# Fitting a nanobody to a DUF2750 domain-containing protein

The site on this DUF2750 domain-containing protein posed a mixed chemical problem. It placed greasy and aromatic side chains beside acids, a lysine and exposed backbone, so a binder had to cover the oily parts without stranding polar groups away from water.

The target sequence: MKINIQEIENVSKLNPFDRYNYFIKKLADFEIFYTLKNENDNYVISELENHQLFPIWNFKEFAELCLIDEWKNYKITELSLDDFQDEIIDLISNENYLLNVFPVGLKTGFVVDLEEFIHDLKEELDKY

The starting nanobody: EVQLVESGGGLVQAGGSLRLSCVASGITDPIKNMAWYRQPPGNERDWVATILYDVTEYADSVKGRFTVSRDNAKNTLYLQMNSLEPEDTATYYCWDTYRKIWGQGTLVTVSS

Predicted starting complex, target first:
Amino acid sequence: MKINIQEIENVSKLNPFDRYNYFIKKLADFEIFYTLKNENDNYVISELENHQLFPIWNFKEFAELCLIDEWKNYKITELSLDDFQDEIIDLISNENYLLNVFPVGLKTGFVVDLEEFIHDLKEELDKY
Amino acid sequence: EVQLVESGGGLVQAGGSLRLSCVASGITDPIKNMAWYRQPPGNERDWVATILYDVTEYADSVKGRFTVSRDNAKNTLYLQMNSLEPEDTATYYCWDTYRKIWGQGTLVTVSS
């Protein structure tokens, strides 16, 4: 459950796909992830190249690294896989958001649509 | 059967340019999220660039010199390599992140 400073440094240096694989494995194992909400308790969505991106992380320590500039006052919000199924799937689908998996500082994470993400997550869950 | 085939490699002088192509065949859906990797002689395969929808990212060593792009009508991924250096010498591979398949590789040799 806890992540040490050396792992934070090592994982943060991985390329986007390797960070994505790390995220998928950790989500399948711990069944929790993190995102951001603003002061009005709305999920934070970013825009890049005409896409709307829903950011997610596997540990709050990684999300904290992104709380800079205009993001510095956002709240890190823990979600479960049950929250993902009951709320987040519909939010992303209805708004046509893409997932931004594991951004680091100013670098965009692995950008993936909901269908692809669910496929990869199910595949990991089936591995044991 | 889905296959990725790279082409466009060869011998080039330092400072020169090459354009690599990766053509996907045997697919029913267009290519989407793709990446380029390279393997220098005697070394591990290193990430070069990723294109995810319209979002691109580059390894620090190639940023500003290399450009990844995709032509969905042709199911082809491109890597434009400019200002080539001897350290860019490697076999270049394309990677389909969704289908989890590699191409065969194309060799780029940059002479000083």

Residues are numbered sequentially along each chain, not by an antibody scheme. Every structure and outcome here came from computation, and none from an experiment. Each variant was built on and compared with the template, the best design up to that point.

1. The bottom line on W95F was that predicted binding stayed about the same. In CDR3, both tryptophan and phenylalanine rested against target F17, suggesting that the smaller ring was enough. Elsewhere, binder K32 lost its salt bridge to target E116 and binder Y98 left target H119. The template was unchanged.

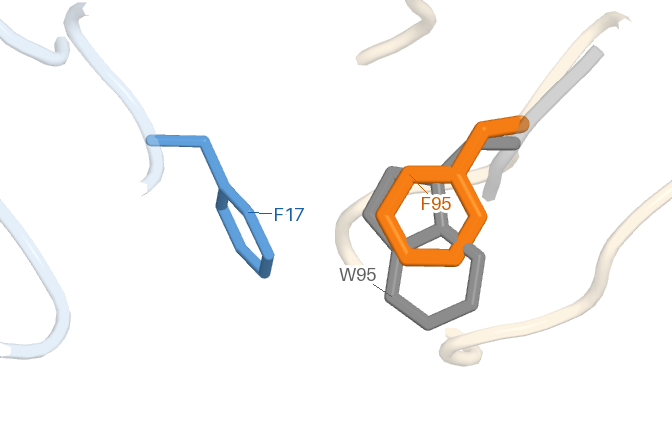
W95F beside target F17, with the old side chain in gray, the new one in orange and target residues in blue. The close-ups each come from a single predicted structure, whose polar contacts are dashed; the description keeps to bonds found in a majority of the models.

2. L52K came out as a binder likely to be far looser than the template. This CDR2 leucine had sat against target F110 and V111, and with lysine no reliable bound arrangement emerged. Burying a charge against those hydrophobic residues was probably too costly.

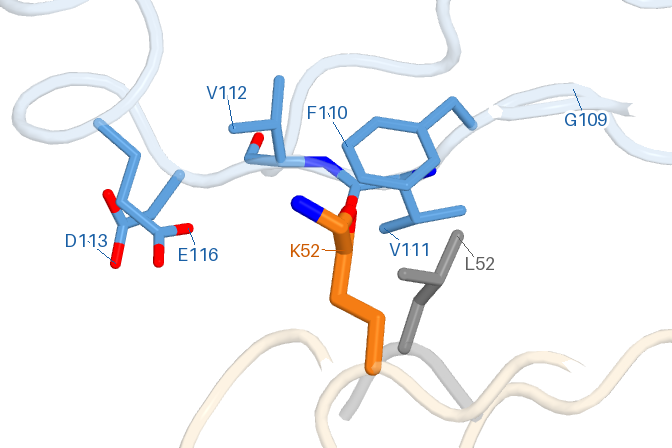
L52K with the target stretch from G109 to D113, plus E116.

3. Swapping in Y53F and E57R, both in CDR2, left a much weaker predicted binder. Binder Y53 had lain against target L98, V111 and V112 and hydrogen-bonded to D113, while binder E57 only grazed target P16, K107 and T108. The variant could not be placed convincingly. Losing the tyrosine hydroxyl or bringing a positive charge near K107 could each have been responsible.

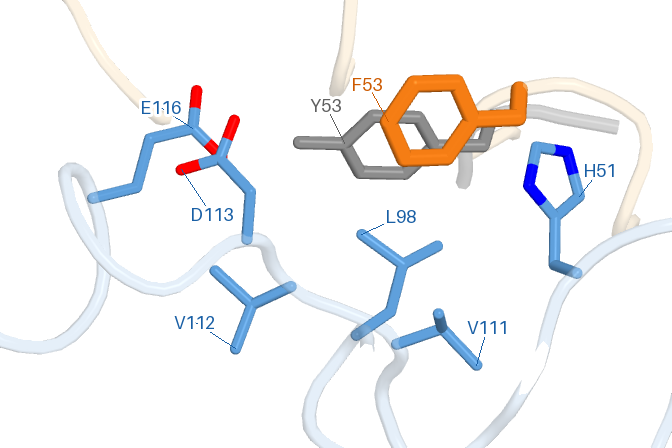
Y53F among target H51, L98, V111, V112 and D113.

4. The E57W and Y98R substitutions together sharply reduced predicted affinity. A bulky ring replaced the lightly engaged CDR2 glutamate, and arginine replaced a CDR3 tyrosine that had leaned on target E116 and H119. Arginine might seem a natural partner for E116, but the complex was too uncertain to show such a pairing or to single out either mutation.

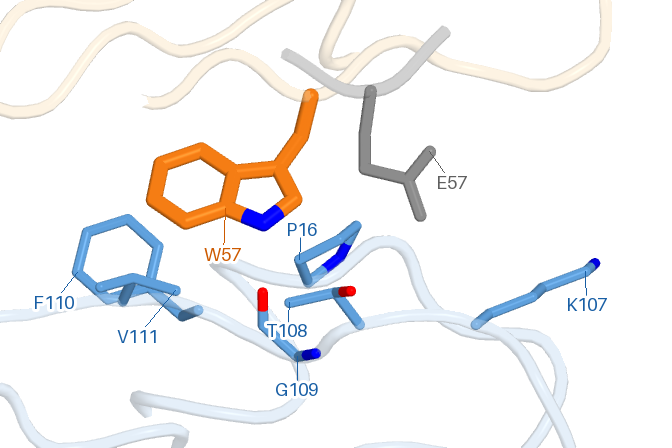
E57W near target P16, K107 and T108.

5. Incorporating N33L was predicted to cut affinity severely. The CDR1 asparagine had hydrogen-bonded to the backbone of target V111, and the variant found no dependable binding position. Leucine is similar in size, but its side chain cannot hydrogen-bond and may have left that backbone without a partner.

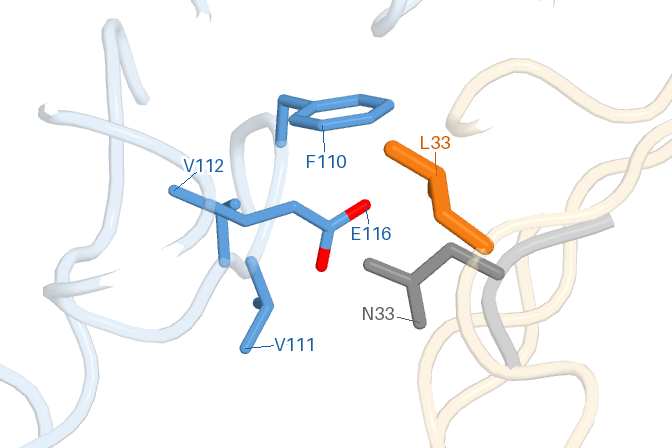
N33L, laid onto the earlier design's pose, near target F110, V111, V112 and E116.

6. For Y98N, the bottom line was much poorer predicted binding. Asparagine removed the broad ring that had covered target E116 and H119, and no trustworthy complex remained. Its amide perhaps could not replace those contacts, though that was only an inference.

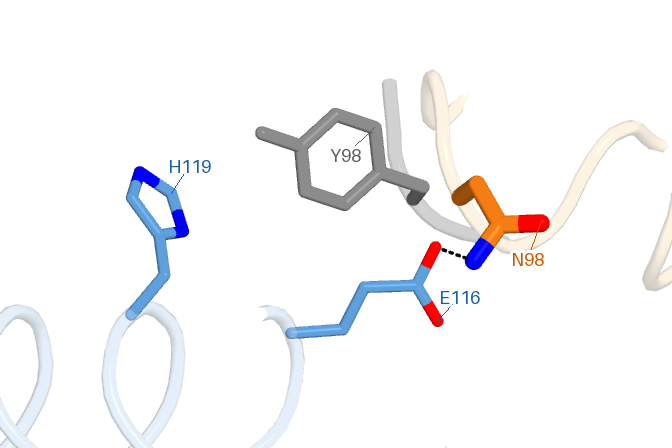
Y98N beside target E116 and H119.

7. The variant carrying L52I and Y98L was likely far looser than the template. Isoleucine moved the side-chain branch closer to the backbone beside target F110 and V111, while leucine offered target E116 and H119 only hydrocarbon. With the binding geometry unresolved, neither mutation could be blamed alone.

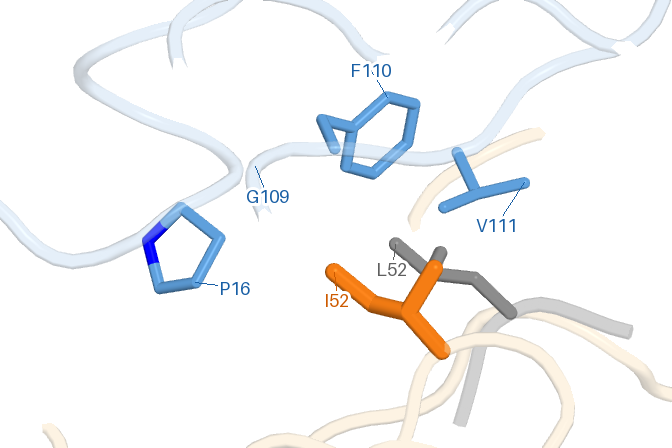
L52I near target P16, G109, F110 and V111.

8. Swapping in L52F made for a weaker predicted binder. Phenylalanine kept the hydrophobic character that leucine had presented to target F110 and V111, yet gave no convincing complex. Shape apparently mattered too, and a rigid ring may have fitted poorly. The starting design was still the template.

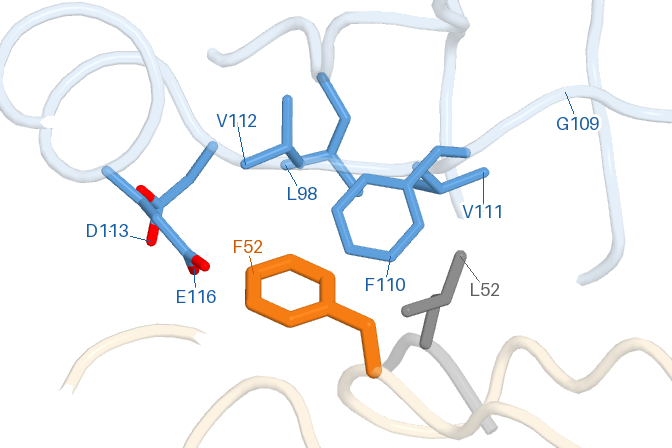
L52F near target L98, F110, V111 and V112.

9. The V55I substitution enhanced predicted affinity. In CDR2, valine had touched target L48, T108 and V111; isoleucine kept these and also reached E49 and L53, so its extra carbon probably filled spare room. Binder E57 settled against target K107 and T108, and binder Y53 gained a backbone hydrogen bond to target H51. The gain came despite the loss of the hydrogen bonds from binder N33 and D54 and of binder K32's salt bridge to target E116. This variant became the template.

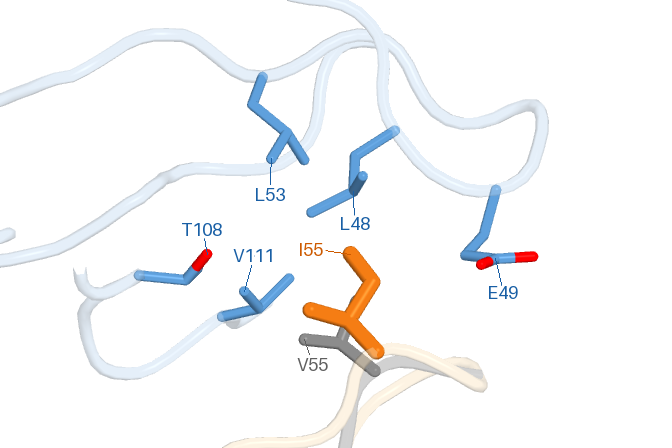
V55I among target L48, E49, L53, T108 and V111.

10. Incorporating I55L lowered predicted affinity. Leucine retained target L48, E49 and V111 and picked up H51, but let go of L53 and T108. Binder L52 also lost target F110, and binder Y53 lost V111, although binder N33 regained its hydrogen bond. The two side chains are isomers, so the branch position seemed to decide the fit.

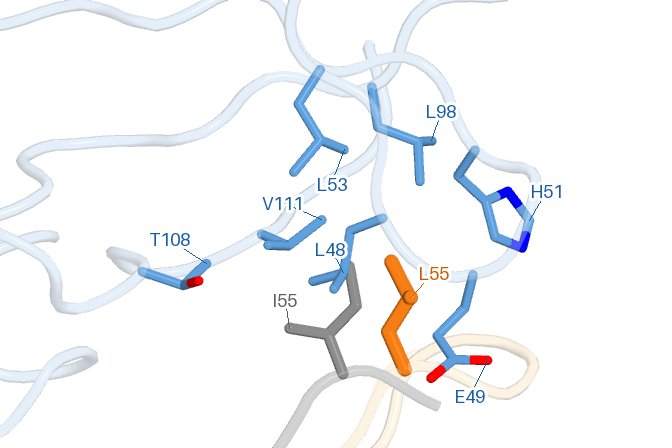
I55L among target L48, E49, H51, L53, T108 and V111.

11. The bottom line on D54T with Y98Q was poorer predicted binding. Binder D54, in CDR2, had only skimmed target E49, whereas threonine hydrogen-bonded to both E49 and H51. Glutamine stayed against target E116, as tyrosine had. Binder I55 traded target E49 for H51, and binder Y53 lost its backbone hydrogen bond. These contacts did not clearly explain the decline, but new hydrogen bonds evidently guaranteed nothing.

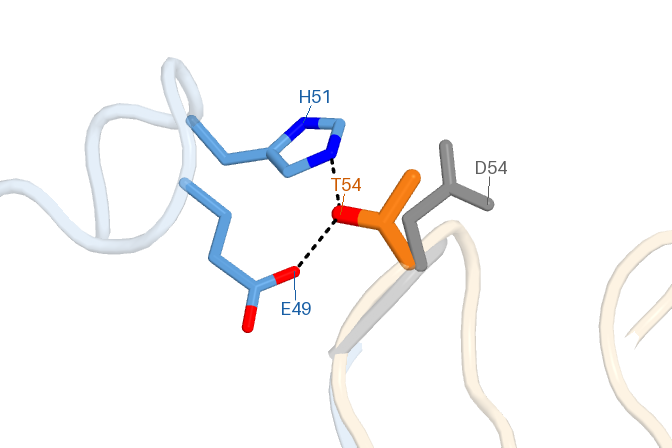
D54T beside target E49 and H51.

12. T97G was likely a far looser binder than the template. The CDR3 threonine had rested on target F110, and with glycine the nanobody had no well-defined placement. Deleting the side chain removed that contact and may also have made the loop too flexible.

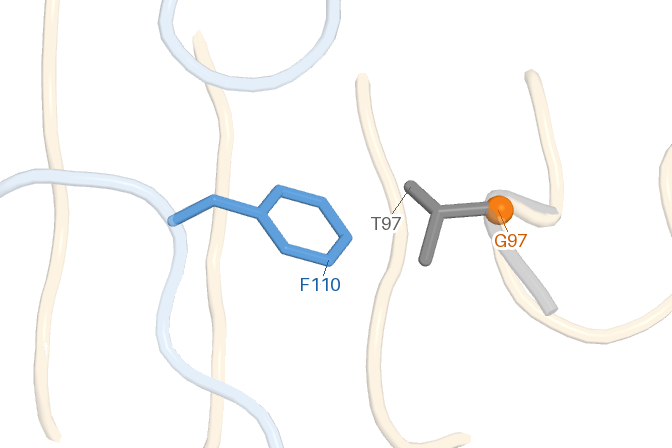
T97G, laid onto the earlier design's pose, beside target F110.

13. Swapping in I55M and E57D left a much weaker predicted binder. Methionine held only target L48 and V111, giving up E49, L53 and T108. Binder E57 had lain against target K107 and T108 and hydrogen-bonded to T108, including its backbone; the shorter aspartate merely brushed target P16. Both positions lost contacts, so either could have contributed.

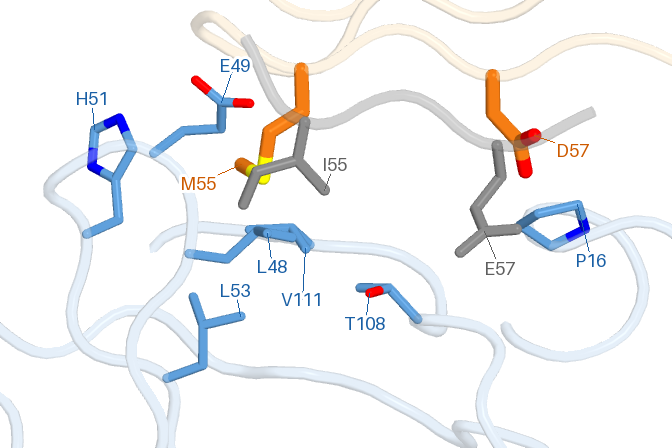
I55M and E57D with target P16, L48, E49, L53, T108 and V111.

14. The Y53T and D54Y substitutions greatly reduced predicted affinity. Threonine was probably too short to span target H51, L98, V111 and V112 and still hydrogen-bond to D113, as binder Y53 had. The new tyrosine next door added bulk where aspartate had scarcely met target E49. No credible complex was obtained, and the two effects could not be separated.

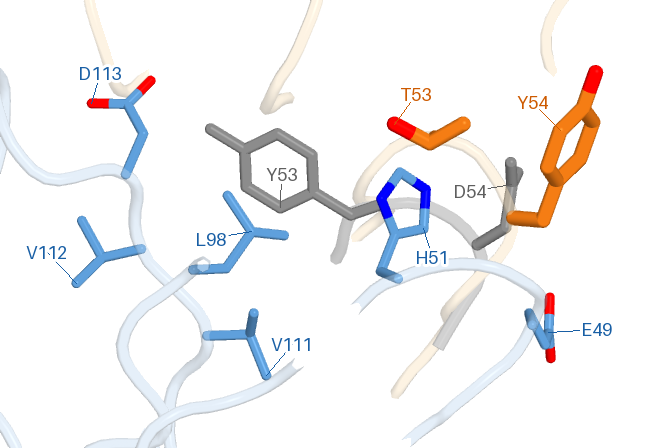
Y53T and D54Y with target E49, H51, L98, V111, V112 and D113.

15. Incorporating D54E did not appreciably alter predicted affinity. The longer acid lay against target E49 and hydrogen-bonded to H51, while binder Y53 lost touch with target V112. Any benefit may have been offset by that loss or by the nearness of two negative charges. The V55I design remained the template.

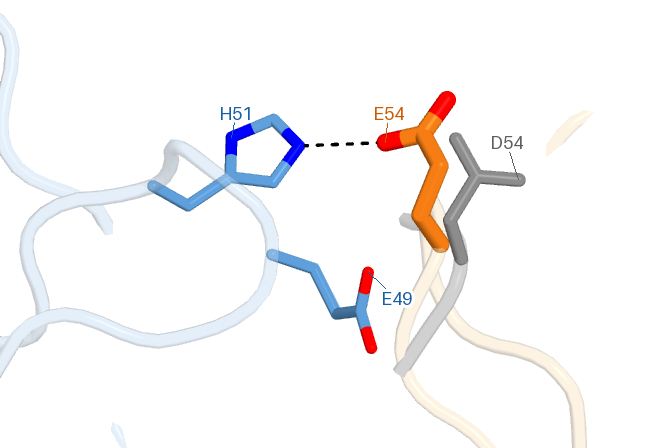
D54E beside target E49 and H51.

16. For Y58Q, the bottom line was weaker predicted binding. This CDR2 tyrosine had made only glancing contact with target K107, and glutamine made no lasting contact at all. So small a change at the interface hardly explained the result; the ring may have supported the nanobody's own structure.

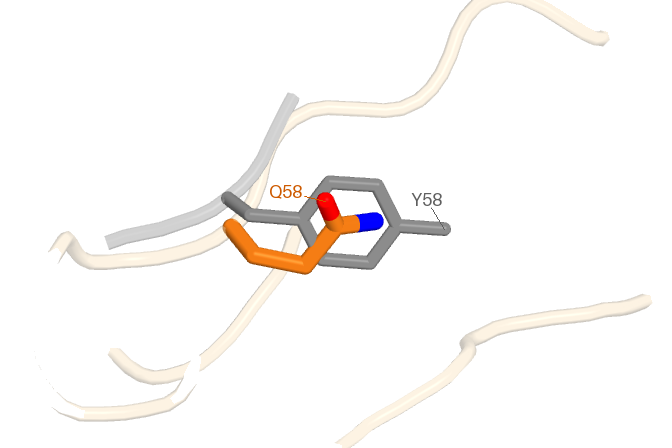
Y58Q, with no target residue close enough to be drawn.

17. I55D came out as likely far looser than the template. Aspartate put a negative charge where isoleucine had nestled among target L48, E49, L53, T108 and V111, and the complex lost any clear geometry. Burying an acid among hydrophobic groups and beside E49 was a plausible cause.

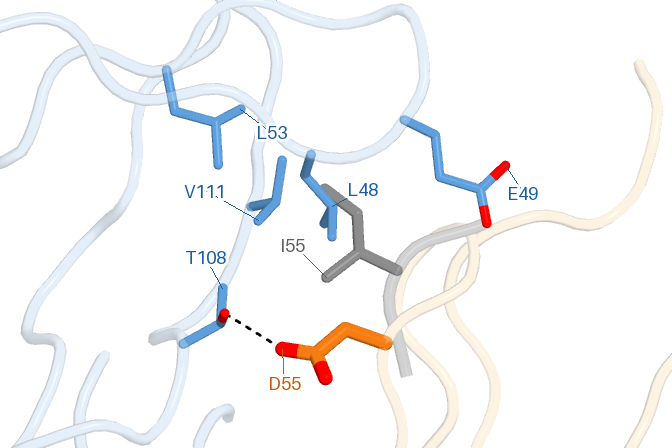
I55D among target L48, E49, L53, T108 and V111.

18. Swapping in L52M and Y98S gave a stronger predicted binder. Methionine kept leucine's contacts with target F110 and V111, and serine hydrogen-bonded to target E116, where tyrosine had simply rested. Binder N33 met target F110 and recovered its bond to the V111 backbone, and binder D54 again bonded to target H51. Binder Y53 lost its backbone bond and target V112, and binder K100 left target F17. Methionine's flexibility and serine's compact hydroxyl may both have helped, but neither was tested alone. Both were carried forward.

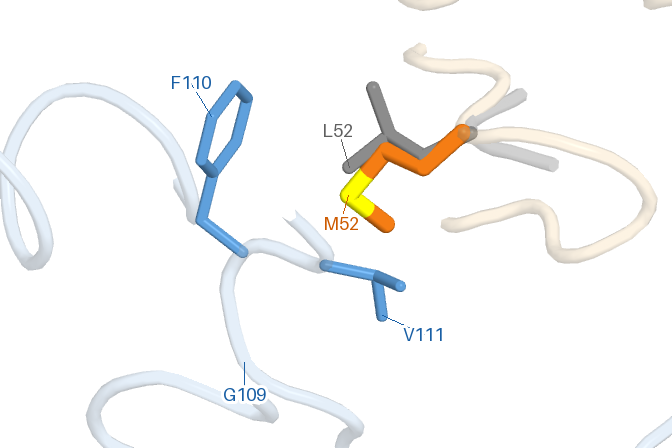
L52M beside target G109, F110 and V111.

The best design combined L52M, V55I and Y98S. It was predicted to bind far better than the starting nanobody, although confidence in its interface was only moderate.

The final sequence: EVQLVESGGGLVQAGGSLRLSCVASGITDPIKNMAWYRQPPGNERDWVATIMYDITEYADSVKGRFTVSRDNAKNTLYLQMNSLEPEDTATYYCWDTSRKIWGQGTLVTVSS

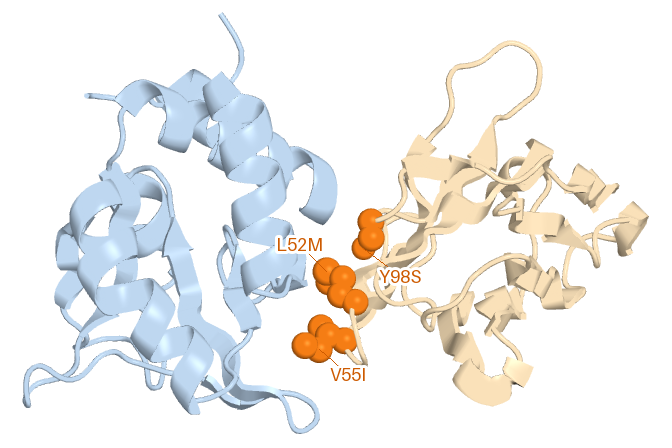
The final complex, with the target in pale blue, the binder in pale orange and the side chains that differ from the start as orange spheres.

For this target, the predictions favored a closely fitted hydrophobic center supplied by CDR2. Binder position 55 did best with isoleucine, which reached target L48, L53, T108 and V111. Position 52 suited leucine or, alongside S98, methionine against target F110 and V111. Binder Y53 covered target L98 and V111 while bonding to D113, and binder T97 met target F17 and F110. Either aromatic tried at binder position 95 served.

Around that center, the predictions favored polar groups of the right reach: binder N33 for the target's V111 backbone, E57 for T108, and an acid at 54 for H51. Serine at binder position 98 bonded to target E116, but asparagine there fared badly, so polarity alone was not enough. Binder K32, D60 and K100 formed salt bridges with target D113, K107 and D120, respectively, and binder W47 lay against target N15 and P16, though none of these was varied.

The predictions argued against lysine or phenylalanine at binder position 52, aspartate or leucine at 55, leucine at 33, glycine at 97 and glutamine at 58. Replacements of Y53 and E57 also fared poorly, but only ever in pairs, which left the case for keeping them less certain.